Residue changes in a three-helix minibinder against a bacterial glutathione binding-like protein

The target was a glutathione binding-like protein from bacteria, and the binder was a minibinder of 73 residues.

Target sequence: VFKDRAMGKFKYVDSQLAGKDYLMGKQFTVADGYLFVMLAWADRMKFDLSGLSNLKAYQARIAARPGVQAALKMEGLLAA

Starting binder sequence: SPAERDFAELARLESRSRAARSKRERAEAVEEIKTYKERKLSRMRRQVSDPRAKRILQILIELARDIAEIFAS

All structures and all outcomes described here were computed by a structure prediction model; no binding was measured in an assay.

The target's site was formed mostly by helices. Its centre was greasy, with F10, M38, W41, M45 and F47 close together and Y34, L35 and V37 nearby. A second nonpolar patch comprised G33, F36, V68, A71 and L72. Charged residues lay around these surfaces: K3, R5, K9, R44 and R65 were basic, and E75 was acidic. The binder met the site with three helices. Contacts came from residues 3 to 18 in helix 1, 30 to 44 in helix 2 and 52 to 71 in helix 3. In each round, one or more mutations were made to the best design so far, and the result was compared with that design.

1. Round 1 combined L to V at position 10, A to I at position 64, E to V at position 69 and F to Y at position 71. In the starting binder, L10 lay against target Y34, A64 came only near M38, E69 rested on F2, and F71 packed against W41, R44 and M45. The new design was a better predicted binder than the start, and all four mutations were carried forward. V10 now reached V37 as well as Y34, I64 packed on M38 and W41, and V69 stayed on F2. Y71 kept its neighbours and added a hydrogen bond to R44. The likely reason is more nonpolar contact plus that polar link, though the four effects cannot be separated.

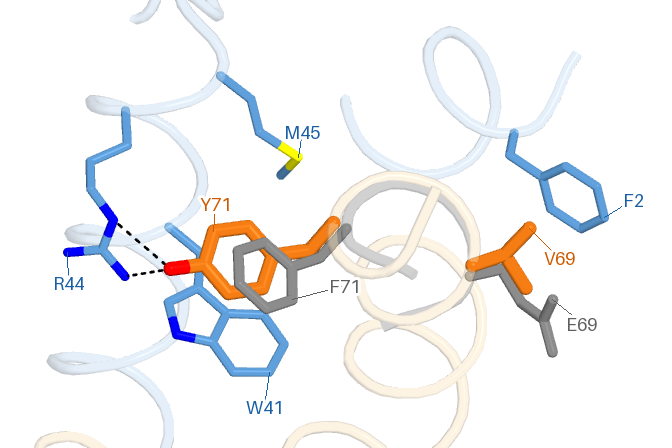
Close-up of F to Y at position 71 and E to V at position 69, with the old side chains in gray, the new ones in orange, and target residues F2, W41, R44 and M45 in blue. Only one of the repeated predictions is pictured each time, with dashes for its possible hydrogen bonds; the text goes by what most predictions agree on, which may be fewer bonds.

2. Round 2 paired M to N at position 44 with V to I at position 69. Binder M44, in helix 2, packed on target M24 and T29, while V69 sat on F2. Predicted affinity decreased, so the best design so far was kept. N44 lost both of its former neighbours and came only near V30, whereas I69 still rested on F2. A short polar side chain probably suited this nonpolar spot less well than methionine, although the pair was tested only together.

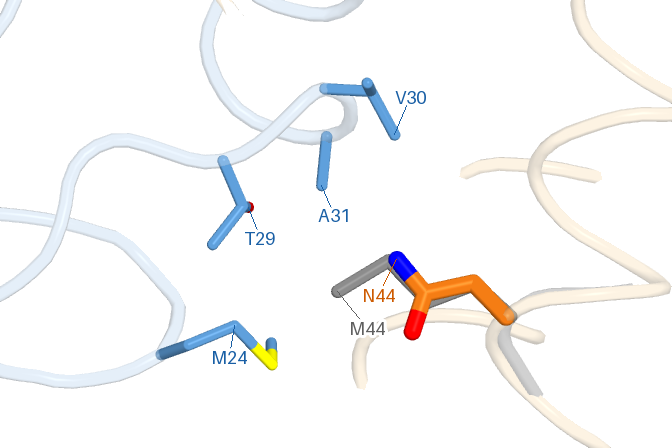
Close-up of M to N at position 44, with target residues M24, T29, V30 and A31.

3. Round 3 made four mutations: F to G at position 7, I to V at position 56, E to D at position 62 and I to M at position 70. F7 had filled the patch formed by target G33, F36, V37, V68, A71 and L72. I56 touched Q16, L23 and M24, E62 lay on K9, and I70 packed on F2, K3, M45 and F47. The combination is expected to hurt binding, and it was not kept. G7 had no steady contact with the target, V56 lost M24, D62 stayed on K9, and M70 held F2 but exchanged its other neighbours for W41. The emptied patch at position 7 is a plausible cause, since glycine has no side chain to fill it.

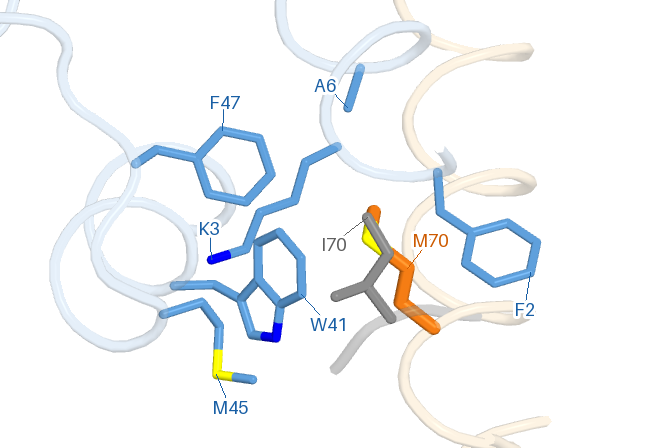
Close-up of I to M at position 70, with target residues F2, K3, A6, W41, M45 and F47.

4. Round 4 brought together I to V at position 33, K to R at position 37, D to Q at position 66 and Y to F at position 71. I33 packed on target W41, and K37 on Y34 and V37. D66 touched F2 and R5 and formed a salt bridge with K9, while Y71 packed on W41, R44 and M45 and was hydrogen-bonded to R44. This was a poorer predicted binder, and the best design so far stood. V33 still met W41, but R37 lost V37. Q66 kept R5 and K9 without the salt bridge, and F71 lost R44 altogether. Fewer polar links to the target's basic residues may explain the decline.

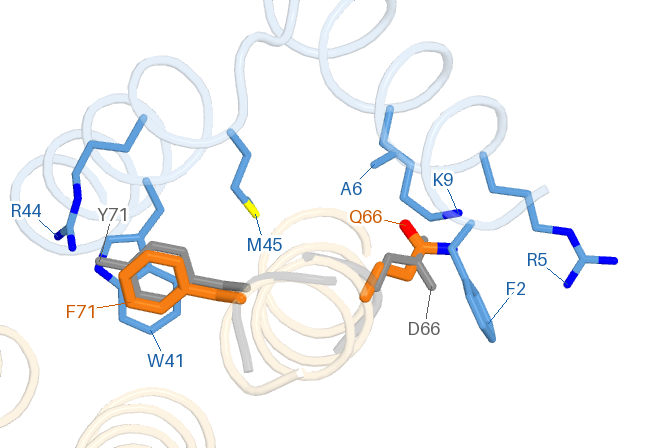
Close-up of D to Q at position 66 and Y to F at position 71, with target residues F2, R5, A6, K9, W41, R44 and M45.

5. Round 5 tested F to M at position 7 with S to F at position 15. F7 occupied the patch around target F36, V68 and L72, and S15 packed on E75 and was hydrogen-bonded to its backbone. The pair is predicted to diminish binding, and neither mutation was retained. M7 stayed in the patch but no longer met V37 or L72. F15 hardly met E75, and its hydrogen bond was gone. A large nonpolar side chain offers little to an acidic residue, which may account for part of the loss.

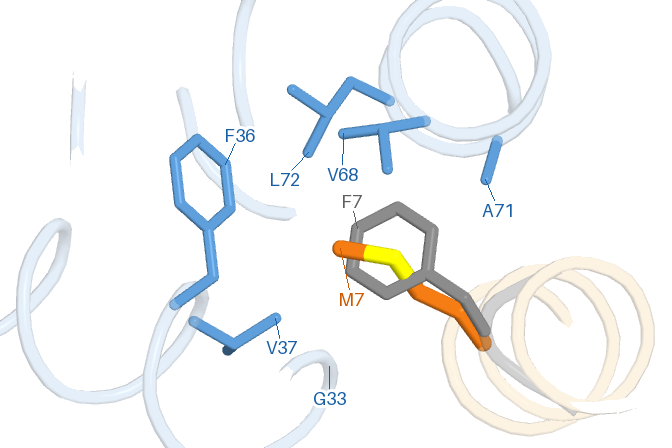
Close-up of F to M at position 7, with target residues G33, F36, V37, V68, A71 and L72.

6. Round 6 joined E to R at position 14 and L to V at position 63. E14 was hydrogen-bonded to target W41 and packed on W41 and L77. L63 packed on A6, K9, F10 and M38. Predicted affinity decreased sharply, and the best design so far was unchanged. R14 moved to V37 and placed its positive charge near that of R44, while V63 lost only A6. Repulsion between like charges, together with the lost hydrogen bond, is the likelier explanation, but the two mutations were not separated.

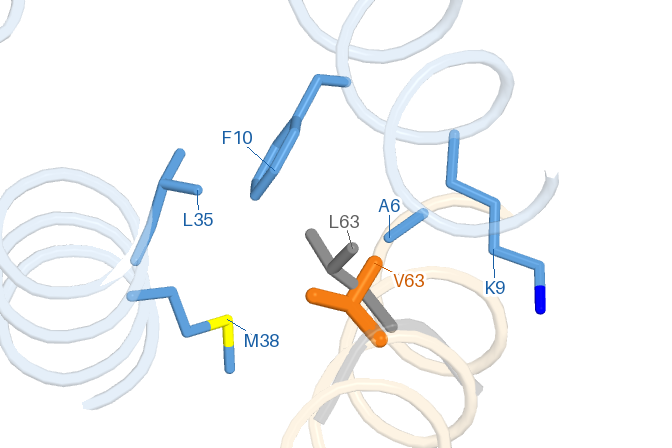
Close-up of L to V at position 63, with target residues A6, K9, F10, L35 and M38.

7. Round 7 consisted of R to Q at position 52, I to V at position 56, L to I at position 63 and I to V at position 64. R52 was hydrogen-bonded to target Q16, and I56 packed on Q16, L23 and M24. L63 lay on A6, K9, F10 and M38, and I64 on M38 and W41. Predicted binding was essentially unchanged, and the mutations were not carried forward. Q52 kept its hydrogen bond, V56 retained only Q16, I63 lost A6, and V64 lost W41. The similar character of the old and new side chains probably limited the effect.

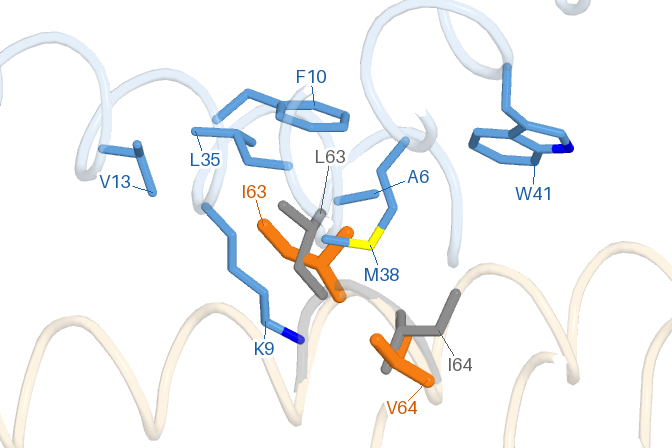
Close-up of L to I at position 63 and I to V at position 64, with target residues A6, K9, F10, V13, L35, M38 and W41.

8. Round 8 changed I to V at position 33 and I to T at position 67. I33 packed on target W41, and I67 sat among F10, M38, W41 and M45. The double mutant is expected to hurt binding, so the best design so far remained in place. V33 had no steady contact, and T67 kept only W41. Threonine is more polar than isoleucine, which probably made it a weaker fit for the greasy centre of the site; the smaller valine may have added to the loss.

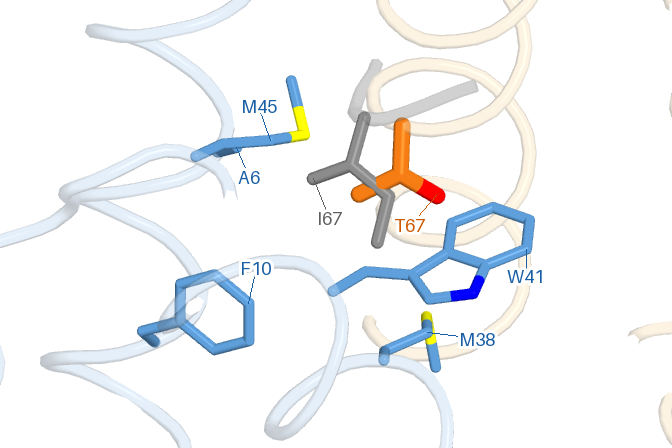
Close-up of I to T at position 67, with target residues A6, F10, M38, W41 and M45.

9. Round 9 introduced E to T at position 14, S to K at position 15, K to I at position 40 and L to D at position 63. E14 was hydrogen-bonded to target W41, S15 was hydrogen-bonded to the backbone of E75, K40 lay on Y34, and L63 packed on A6, K9, F10 and M38. The result was a far poorer predicted binder, and none of the four was kept. The model gave no reliable placement of this binder, so its new contacts cannot be described. A charged aspartate among nonpolar side chains is one plausible cause, but not an isolated one.

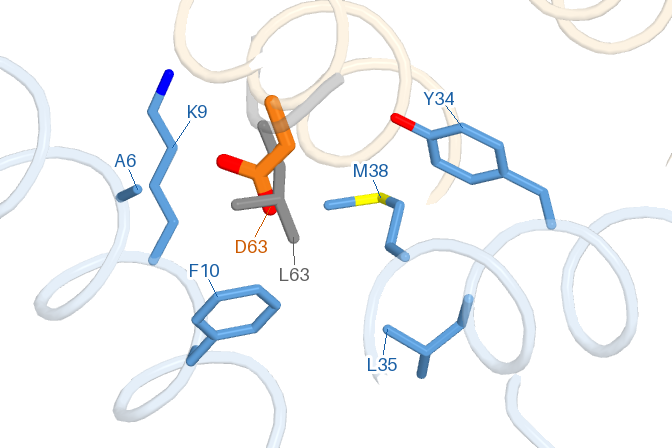
Close-up of L to D at position 63, with target residues A6, K9, F10, Y34, L35 and M38.

10. Round 10 combined A to N at position 68 with I to Y at position 70. A68 came only near target W41, while I70 packed on F2, K3, M45 and F47. Predicted affinity decreased, and the best design so far was retained. N68 had no steady contact. Y70 kept every neighbour of I70 and gained a hydrogen bond to the backbone of K3. The contacts at the mutated positions therefore do not explain the result, though V30 and I33 in helix 2 lost W41.

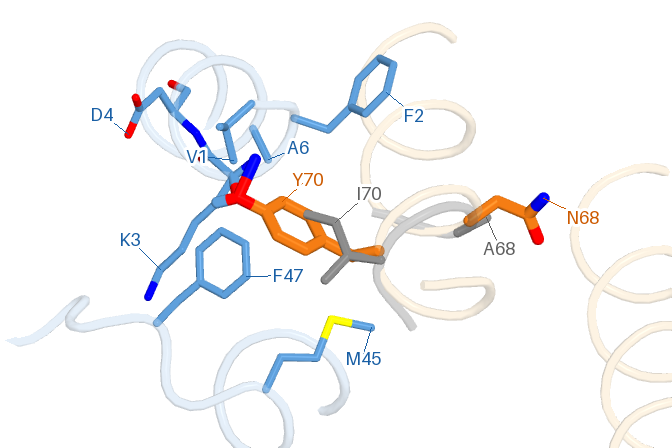
Close-up of I to Y at position 70 and A to N at position 68, with target residues V1, F2, K3, D4, A6, M45 and F47.

11. Round 11 replaced Y with I at position 36 and Y with M at position 71. Y36 packed on target Y34. Y71 lay on W41, R44 and M45, with a hydrogen bond to R44. Together the mutations are predicted to diminish binding, and both were dropped. I36 came only near Y34, and M71 kept W41 and M45 but lost R44. Loss of the aromatic ring at one position and the polar hydroxyl at the other may both have contributed.

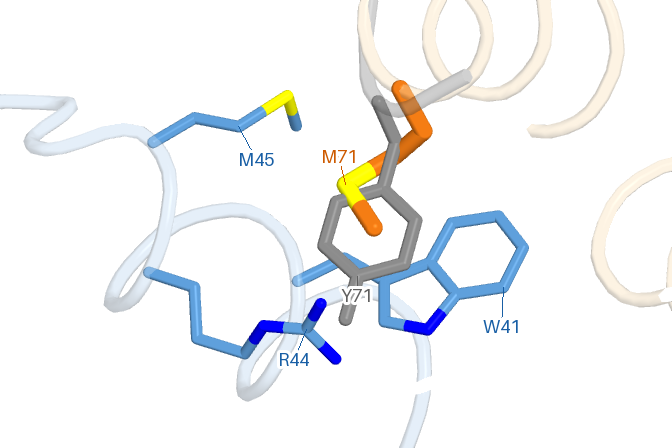
Close-up of Y to M at position 71, with target residues W41, R44 and M45.

12. Round 12 paired D to E at position 6 with R to E at position 18. D6 packed on target V30 and Y34 and was hydrogen-bonded to Y34. R18 packed on R44 and L77, with its positive charge near that of R44. This was a poorer predicted binder than the best design so far, which was kept. E18 formed a salt bridge with R44 and stayed on L77, whereas E6 kept V30 but lost Y34. The new salt bridge did not offset the decline; the lost contact with Y34 is one possible reason.

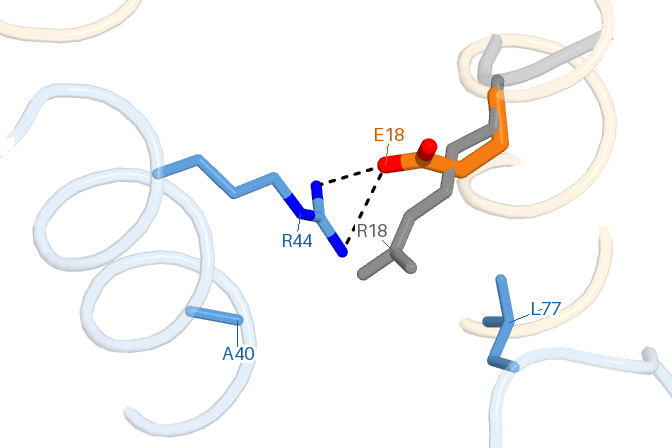
Close-up of R to E at position 18, with target residues A40, R44 and L77.

13. Round 13 made the mutations E to Q at position 4, E to R at position 14, L to A at position 57 and E to I at position 62. E4 packed on target F28 and G67 and formed a salt bridge with R65. E14 was hydrogen-bonded to W41, L57 packed on M24, and E62 lay on K9. Predicted affinity decreased by a large margin, and the best design so far stayed as it was. Q4 gained a hydrogen bond to the backbone of G67 but lost F28 and the salt bridge. R14 moved to V37 and L77, A57 had no steady contact, and I62 remained on K9. The loss of negative charge facing a basic target surface probably mattered, though no single mutation can be blamed.

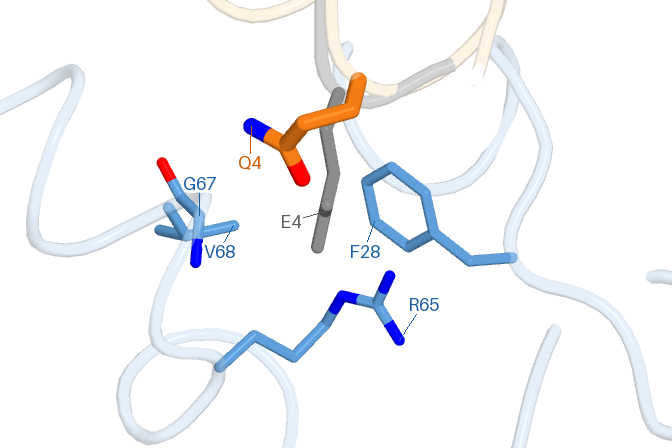
Close-up of E to Q at position 4, with target residues F28, R65, G67 and V68.

14. Round 14 shortened E to D at position 14 and K to A at position 37. E14 was hydrogen-bonded to target W41 and packed on W41 and L77, while K37 packed on Y34 and V37. The pair is expected to help binding, and both mutations were carried forward. D14 kept the hydrogen bond to W41, packed on V37 and formed a salt bridge with R44. A37 still rested on Y34. The added charge pairing is a likely reason, but the contribution of A37 is unknown.

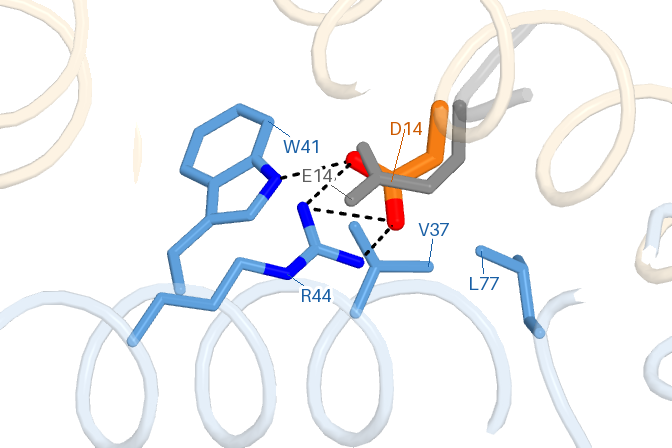
Close-up of E to D at position 14, with target residues V37, W41, R44 and L77.

15. Round 15 tested S to R at position 15 and I to L at position 67. S15 packed on target E75 and L77 and was hydrogen-bonded to the backbone of E75. I67 packed on F10, M38, W41, A42 and M45. Predicted affinity increased, and both mutations entered the best design so far. R15 formed a salt bridge with E75. L67 left A42 but reached A6 and F47 while keeping its other neighbours. Opposite charges at one position and broader nonpolar contact at the other offer a reasonable explanation, without showing which mattered more.

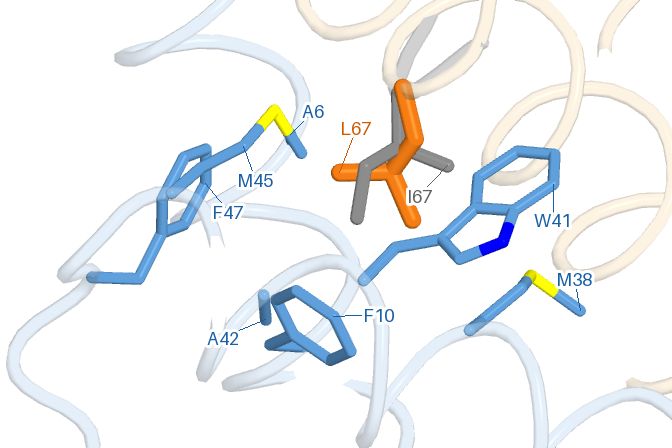
Close-up of I to L at position 67, with target residues A6, F10, M38, W41, A42, M45 and F47.

16. Round 16 made R to K at positions 15 and 18, I to F at position 64 and Y to L at position 71. R15 formed a salt bridge with target E75; R18 packed on R44 and L77 and was hydrogen-bonded to the backbone of E75. I64 lay on M38 and W41, and Y71 packed on W41 and M45 with a hydrogen bond to R44. Binding is predicted to be greatly diminished, and the best design so far was left unchanged. K15 was hydrogen-bonded to the backbone of E75 but had no salt bridge, and K18 kept only L77. F64 added Y34, and L71 packed on R44 without a hydrogen bond. The lost polar links probably outweighed the extra packing.

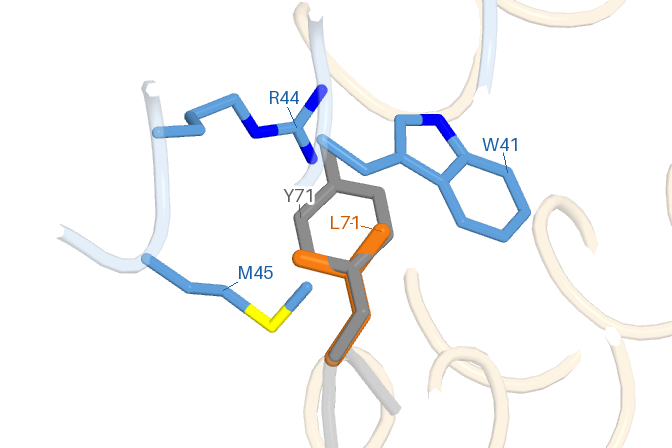
Close-up of Y to L at position 71, with target residues W41, R44 and M45.

17. Round 17 combined D to N at position 6, D to E at position 14, Y to F at position 36 and V to I at position 69. D6 packed on target V30 and Y34, with a hydrogen bond to Y34. D14 lay on V37, was hydrogen-bonded to W41 and formed a salt bridge with R44. Y36 packed on Y34, and V69 on F2. The combination was a poorer predicted binder, and it was not adopted. N6 lost Y34, while E14 kept both polar links but exchanged V37 for L77. F36 and I69 held their old neighbours. The missing link to Y34 may have contributed, as the other contacts changed little.

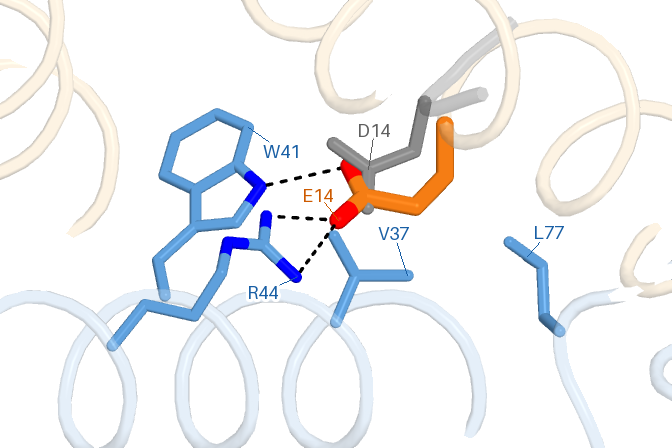
Close-up of D to E at position 14, with target residues V37, W41, R44 and L77.

The overall best was therefore the design from round 15, which is predicted to bind far better than the start. It carried V10, D14, R15, A37, I64, L67, V69 and Y71.

Final binder sequence: SPAERDFAEVARLDRRSRAARSKRERAEAVEEIKTYAERKLSRMRRQVSDPRAKRILQILIELIRDLAVIYAS

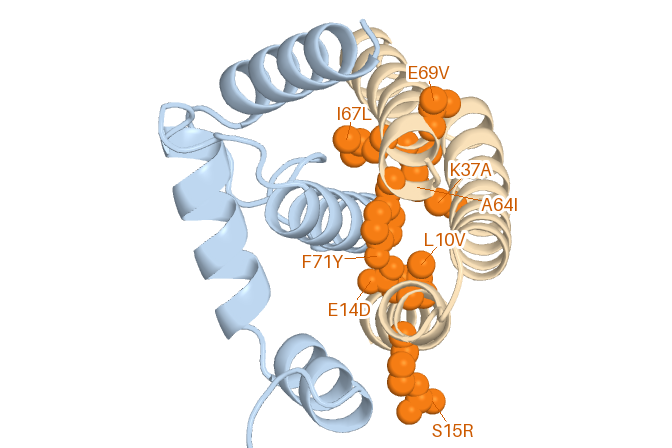
The whole final complex, with the target in pale blue, the binder in pale orange, and the side chains that differ from the start shown as orange spheres.

Taken together, the predictions favored a binder with a nonpolar core and well-placed charges around it. At position 67, leucine suited the greasy centre around F10, M38, W41, M45 and F47, while threonine appeared in a poorer design. Position 63 called for a nonpolar side chain: isoleucine was tolerated in a neutral combination, but aspartate accompanied a large loss. At position 7, phenylalanine was favored over glycine or methionine for the patch around F36 and V68. Tyrosine was favored at position 71, where it could pack on W41 and M45 and link to R44; phenylalanine, methionine and leucine all appeared in poorer combinations.

Near R44 and W41, position 14 favored an acid, with aspartate tentatively ahead of glutamate; arginine and threonine came with large losses. Aspartate at position 6 was favored for its link to Y34, and arginine at position 15 for its salt bridge with E75. The predictions advised against placing polar or charged side chains in the nonpolar centre, emptying the patch at position 7, or setting a positive charge at position 14. Because every round changed more than one residue, these remain preferences drawn from combinations, not measured effects of single residues.